# Mutating a minibinder against an NTF2 family protein

The target is a nuclear transport factor 2 family protein from an Actinomycetes bacterium.

Target sequence: MSETEDYVALTRLQSAYADVISRRAWSELDPLFLPQALVRIDTVTREAFELVGPAALGEFISTAVQRFEFFEFVILNSRCSLYTDGQADKAAARIFMCEVRRDVDTGDWSTAYGVYHDRYQRVDGTWLFERRDYQSLTRTDGPVFPFPHHLGID

Starting minibinder: EELRFRFGGRKFKISNDDDFADAFAFVQKLFKKDKKKNDDDDGDGDDVYSILLRFLRRFFRRLRRRR

The predicted pose of the binder on its target:
């Protein structure tokens, strides 16, 4: 598989996640992730925690977005690094993203901005999420947090 | 069916009432601790610890319905 084909496949995986989350199609997360994939949630003002696997992730996100009558996950910018550590079946990405939401009770609009540092594993010709580190950057009426410079995609 | 997550240096696997009680109490304890450090954090529905507690309750309700 060529470098270009791998890049396209990773771009499709990233977009599939955005599509699934925006449609609230939580069970469609299962084929995108390794069963033991770790998702770290760091909102900065609270101690970070990790979810294990797509089922836990879907349950968490579905709970988090229940208050929103409108919810759209948006990829703003993505940078991918193929073959991390010289391994043909490994890759990484940094993704700047946001969530556009409208509260069902108040009708207030808000936007939450964050950054992902992803790791991917190719298994039997299919690229899957292996790890995702989320950190909040800012949100409507909220503070601006420092960028996590200690995280890389090399 | 089970739910797995890691928090506060601990690994949690929720599959029964005792697992839920342990995880929920631990998260509540950390929520109270962090609340004292962040006085202007009102802990509304957008607060990640509030979401985490609701996540645990929601999963536990599903577990109980399957007994």
């Amino acid at each position: 598989m060529s470098e270009t084909e791998d890049y396209v496949a990773l771009t499709r995986l990233q977009s599939a996640y955005a599509d699934v989350i925006s449609r609230r199609a939580w069970s469609e997360l299962d084929p995108l992730f390794l069963p033991q994939a770790l998702v770290r949630i760091d909102t900065v003002t609270r101690e970070a925690f990790e979810l294990v696997g797509p089922a836990a992730l879907g349950e968490f996100i579905s709970t988090a977005v229940q208050r929103f009558e409108f919810f759209e996950f948006v990829i703003l910018n993505s940078r991918c690094s193929l073959y991390t550590d010289g391994q043909a079946d490994k890759a990484a990405a940094r993704i700047f993203m946001c969530e556009v939401r409208r509260d069902v009770d108040t009708g207030d609009w808000s936007t939450a901005y964050g950054v992902y540092h992803d790791r991917y594993q190719r298994v039997d010709g299919t690229w899957l999420f292996e790890r995702r580190d989320y950190q909040s950057l800012t949100r409507t009426d909220g503070p601006v947090f420092p960028f996590p410079h200690h995280l890389g995609i090399d | 069916e089970e739910l797995r997550f890691r928090f506060g240096g601990r690994k949690f696997k929720i599959s029964n009432d005792d697992d839920f009680a342990d995880a929920f109490a631990f998260v509540q304890k950390l929520f109270k601790k962090d609340k004292k450090k962040n006085d202007d954090d009102d802990g509304d529905g957008d607060d990640v610890y509030s979401i985490l507690l609701r996540f645990l309750r929601r999963f536990f309700r599903r577990l109980r319905r399957r007994r």

All structures and binding effects described here were computed, not measured.

## The two helices

The first mutant, R54→K in the binder's helix 2, left predicted affinity about unchanged. The arginine had packed against target T63 and hydrogen-bonded to its backbone, whereas lysine only grazed it. Elsewhere, binder R4 gained a hydrogen bond to the backbone of target P35. The starting design remained the baseline.

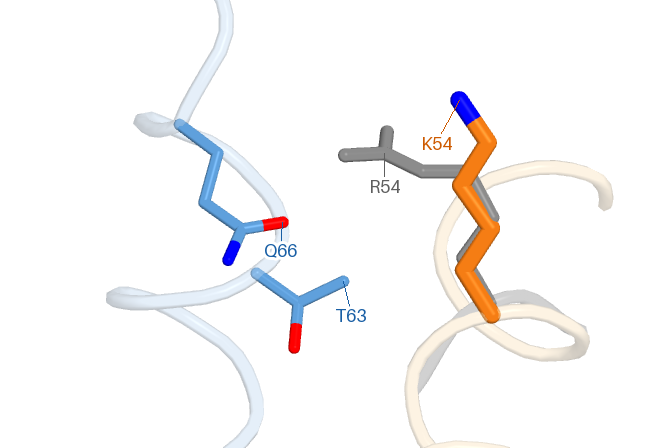
R54→K beside target T63 and Q66, with the old side chain in gray, the new one in orange and target residues in blue. These views use one predicted model apiece and draw its polar contacts as dashes; the text follows the consensus of the predictions, so the two can differ.

F31→W, in helix 1, was predicted to bind worse and was dropped. Phenylalanine had rested against R46 in a target loop, and tryptophan made little contact there. The larger ring may have been harder to accommodate.

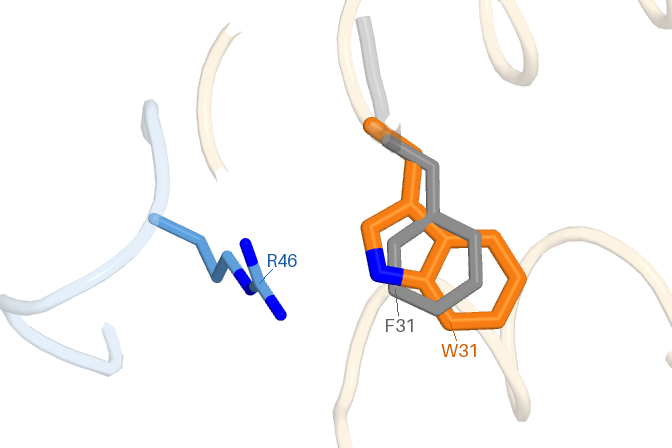
F31→W near target R46.

## Strand 1 beside target F49

F7→I, in the binder's first strand, brought a predicted gain. Phenylalanine had spread across target E47, A48 and F49, while isoleucine packed against F49 alone. Branched side chains such as isoleucine favor strand geometry, so a better local fit may have outweighed the narrower contact. This mutant became the baseline.

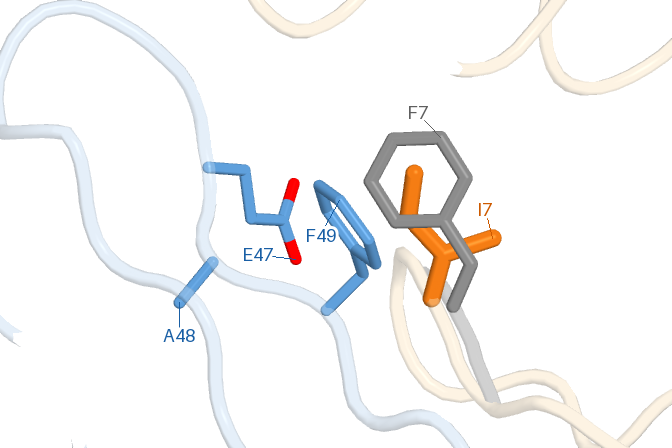
F7→I with target E47, A48 and F49.

## Helical contacts with target R46 and E59 to Q66

R58→G, in helix 2, was about level with the baseline by the score and was not kept. Arginine had hydrogen-bonded to target S62 and T63 and packed against T63 and Q66. Glycine merely brushed target E59. Polar contacts on a surface compete with water, which may explain why these were dispensable.

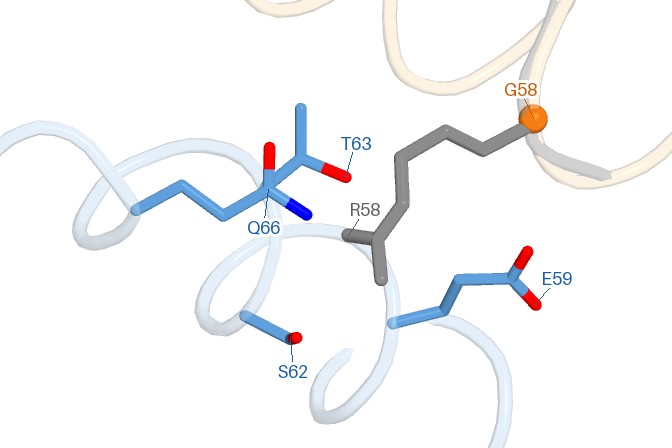
R58→G with target E59, S62, T63 and Q66.

With F31→H, predicted affinity held steady, and the baseline stayed. Like tryptophan, histidine scarcely reached target R46, so losing that packing does not by itself explain the tryptophan result. Binder F59 gained packing against target A56 and E59, while binder L3 left target A56 and binder D46 lost its salt bridge to target R101.

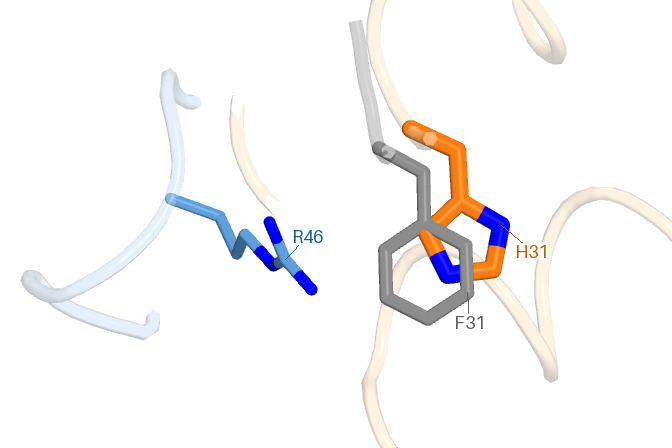
F31→H near target R46.

R62→L, late in helix 2, was predicted to bind about as well as the baseline and was set aside. A salt bridge to target E59 gave way to packing against the same residue. Binder F59 also settled against target A55, A56 and E59, and binder L3 lost contact with target A56. The new packing may have compensated for the missing charge pair.

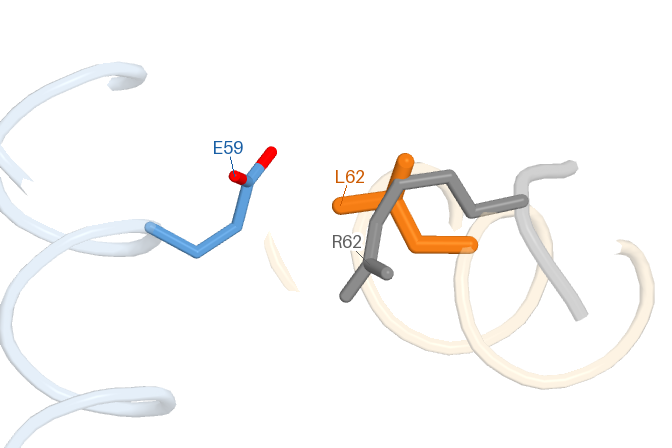
R62→L beside target E59.

## The face of helix 2

F55→Y decreased predicted affinity and was rejected. Phenylalanine had packed against target L51, A56, E59, F60 and T63. Tyrosine kept the last three and hydrogen-bonded to the backbone of A56, but no longer packed on L51 or A56. Binder R54 also lost its packing on target T63. The added hydroxyl may have made the side chain too long or too polar for this largely hydrophobic site.

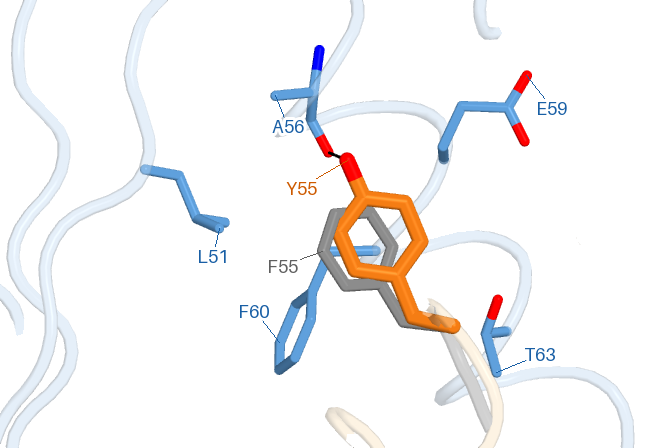
F55→Y among target L51, A56, E59, F60 and T63.

V48→G, at the start of helix 2, was predicted to bind far worse and was discarded. Valine had nestled against target T43, R46 and F49, whereas glycine offered only a backbone hydrogen bond to T43. Further along the helix, binder I51 and R54 stopped packing on target T63, and binder L52 left target F60.

New contacts from binder D44, D47 and Y49, to target R67, R46 and E47 respectively, did not make up the difference. Glycine probably left a cavity and, being a poor helix former, may have loosened this whole stretch.

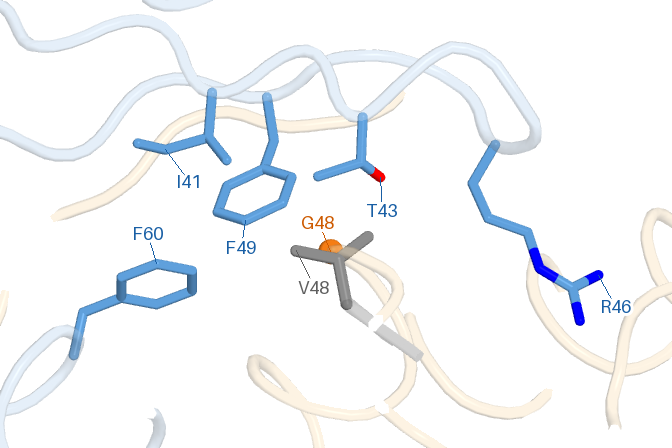
V48→G with target I41, T43, R46, F49 and F60.

F59→H made no appreciable difference to predicted binding. In the baseline, this helix 2 residue had hydrogen-bonded to target E59 through its own backbone. Histidine both hydrogen-bonded to the glutamate and packed against it, but the closer association did not earn it a place in the baseline.

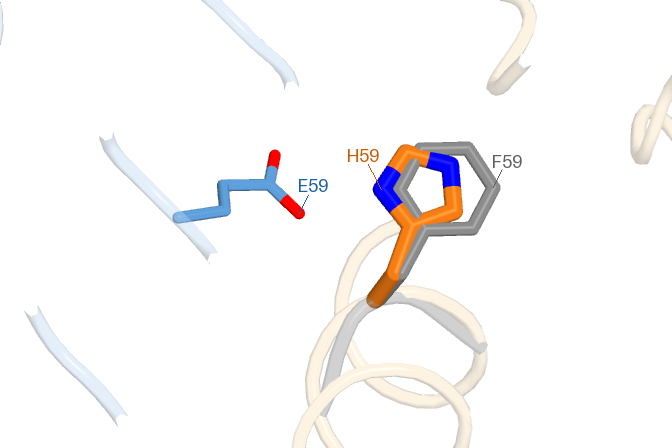
Binder F59→H beside target E59.

F59→Y was likewise neutral by the score, so phenylalanine stayed. Tyrosine packed against target E59 without the hydrogen bond. With these different rings faring alike, the position appeared to be a tolerant one at the rim of the interface.

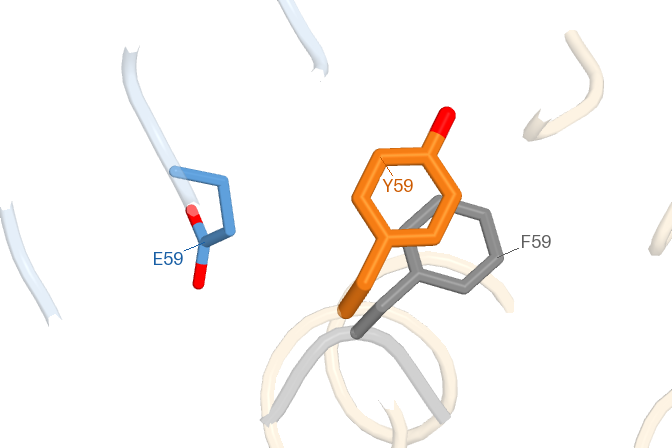
Binder F59→Y beside target E59.

Predicted affinity hardly moved with I51→V, and the baseline was retained. Although smaller by a carbon, valine packed against the same target residues as isoleucine: F60, T63 and A64. Either branched hydrophobic side chain seemed sufficient to cover this patch.

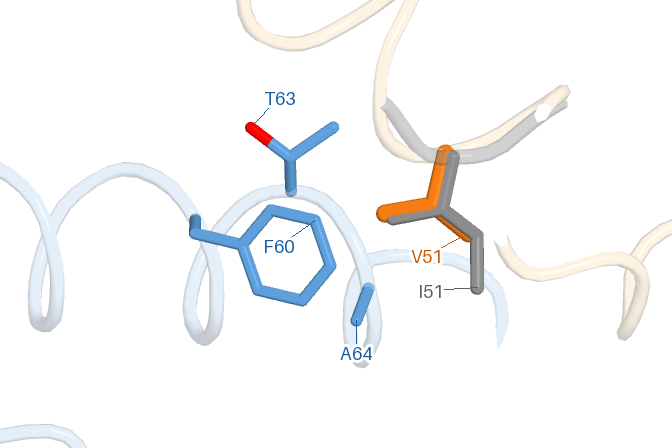
I51→V against target F60, T63 and A64.

## Along the target strand and loops

R6→N, in strand 1, produced neither a predicted gain nor a loss and was not adopted. Arginine had packed against target E50 and formed a salt bridge with it. Asparagine substituted a hydrogen bond, and the backbone-to-backbone bond with E50 survived. This suggested that strand pairing mattered more here than charge.

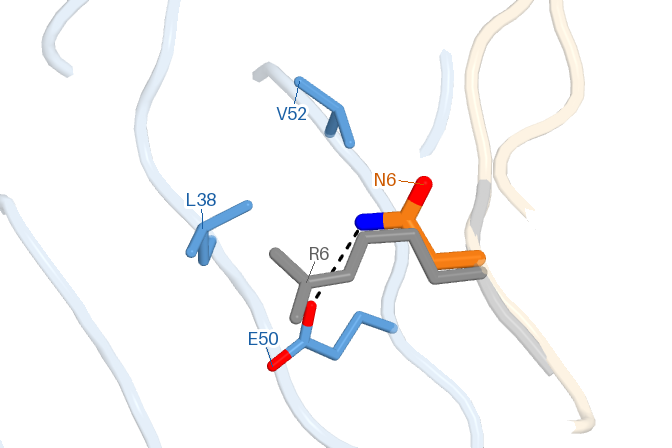
R6→N with target L38, E50 and V52.

V48→F was predicted to bind much like the baseline, which kept its valine. The ring packed against target R46 and F49 but not T43. Binder F5 gained packing on target F49, and binder I7 and L30 on target E47. Meanwhile, binder L3, F31 and D46 lost contacts with target A56, R46 and R101, respectively. Taken with the glycine result, this implied that position 48 needed hydrophobic bulk but allowed some latitude in shape.

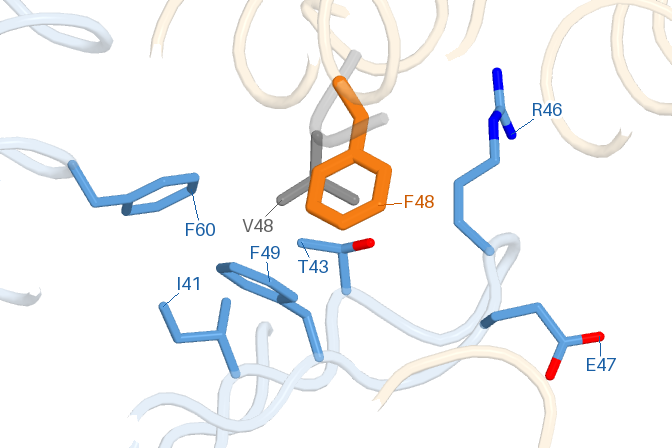
V48→F with target I41, T43, R46, E47, F49 and F60.

D46→E, in the acidic loop before helix 2, left predicted binding essentially the same and was not carried forward. Aspartate had formed salt bridges with target R101 and R139, whereas the longer glutamate only skimmed target R67. Binder D44 picked up a salt bridge to target R101, so neighboring acids may be able to cover for one another.

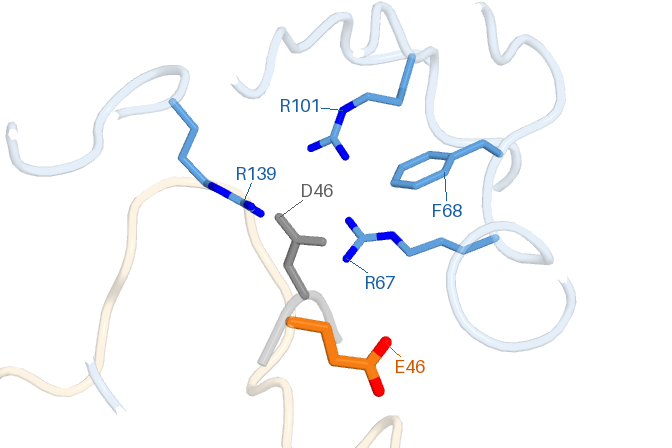
D46→E with target R67, F68, R101 and R139.

## Around target L51, V52 and A56

F5→K, in strand 1, caused a large predicted loss and was abandoned. Phenylalanine had packed against target L51. With lysine, the binder could not be placed on the target with confidence, so its new contacts were unknown. Putting a charge in place of a hydrophobic ring may have disrupted the interface, the binder's own fold, or both.

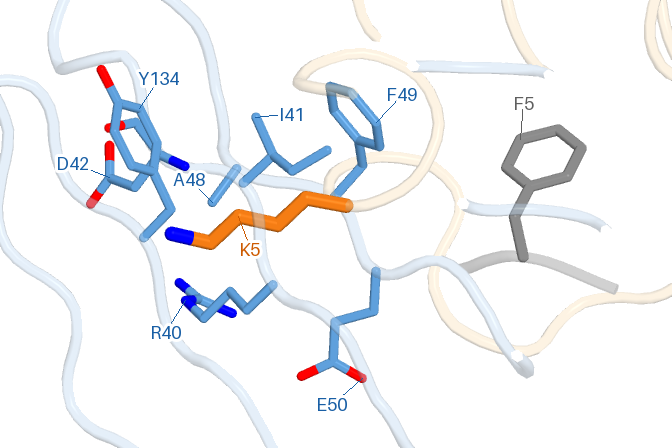
F5→K, with the mutant laid onto the earlier design's pose, near target R40, I41, D42, A48, F49, E50 and Y134.

F55→M, in helix 2, increased predicted affinity. Methionine kept the packing against target E59, F60 and T63 while giving up L51 and A56. Around it, binder L3 gained contact with target E59, binder R6 with target V52, and binder V48 with target F60.

Tyrosine had given up the same packing and fared worse, so that loss did not decide the outcome. A slimmer, flexible, nonpolar side chain plausibly let both strand and helix settle against the target. This mutant became the baseline.

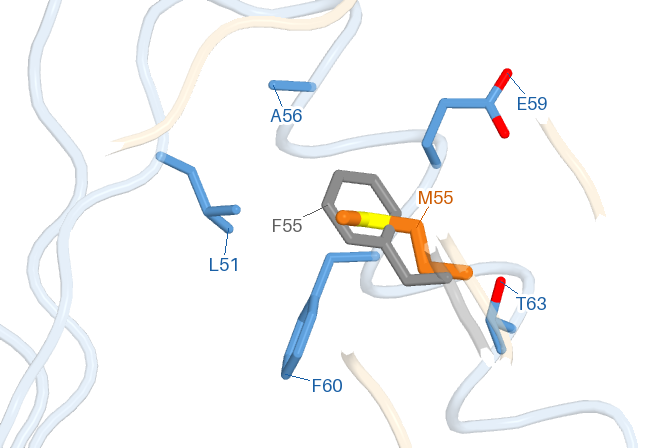
F55→M among target L51, A56, E59, F60 and T63.

R4→P, in strand 1, was inferior by the score and was not kept. Proline preserved a backbone hydrogen bond with target V52 but packed against A56 instead of V52, and the binder shifted on the target. Binder L3 lost target A56 and E59, and binder I7 moved from target F49 to E47. Binder G8 paired with the backbone of target A48, and binder M55 reached target A56. Proline restricts the backbone and lacks an amide hydrogen, so it may have distorted the strand.

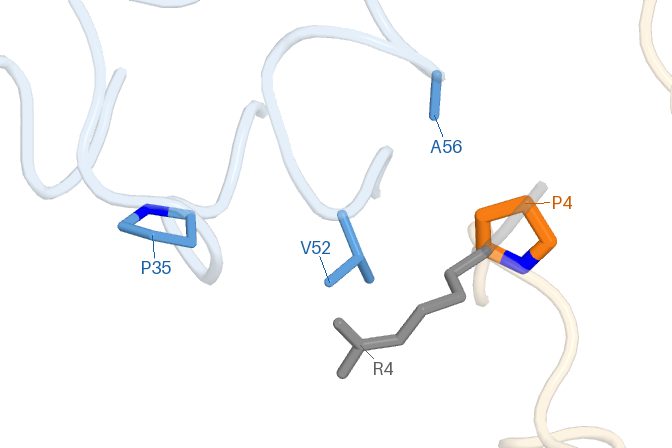
R4→P with target P35, V52 and A56.

## The complex and its interface

The best design carried F7→I + F55→M. It was predicted to bind far better than the starting design, with a confidently modelled interface.

Final sequence: EELRFRIGGRKFKISNDDDFADAFAFVQKLFKKDKKKNDDDDGDGDDVYSILLRMLRRFFRRLRRRR

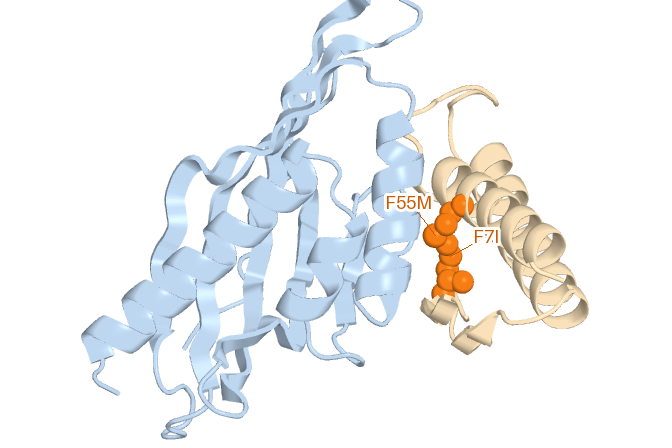
The whole final complex, with the target in pale blue, the binder in pale orange and the side chains that differ from the start as orange spheres.

The predictions favored a binder that paired a strand with the target and laid a hydrophobic helix face beside it. In the strand, binder positions 4 and 6 made backbone bonds to target V52 and E50. Phenylalanine at 5 covered target L51, and isoleucine at 7 was preferred over phenylalanine against target F49.

On the helix, position 48 needed a hydrophobic side chain near target R46 and F49, with valine or phenylalanine serving. Position 51 accepted isoleucine or valine against target F60, T63 and A64, and position 55 did best with methionine. Binder L52 also covered target F49 and F60, though it was never varied.

The surrounding polar contacts were more forgiving: binder positions 6, 46, 54, 58, 59 and 62 each tolerated the substitutions tried, one at a time. The choices to avoid, by these predictions, were above all lysine at 5 and glycine at 48, along with proline at 4, tryptophan at 31 and tyrosine at 55.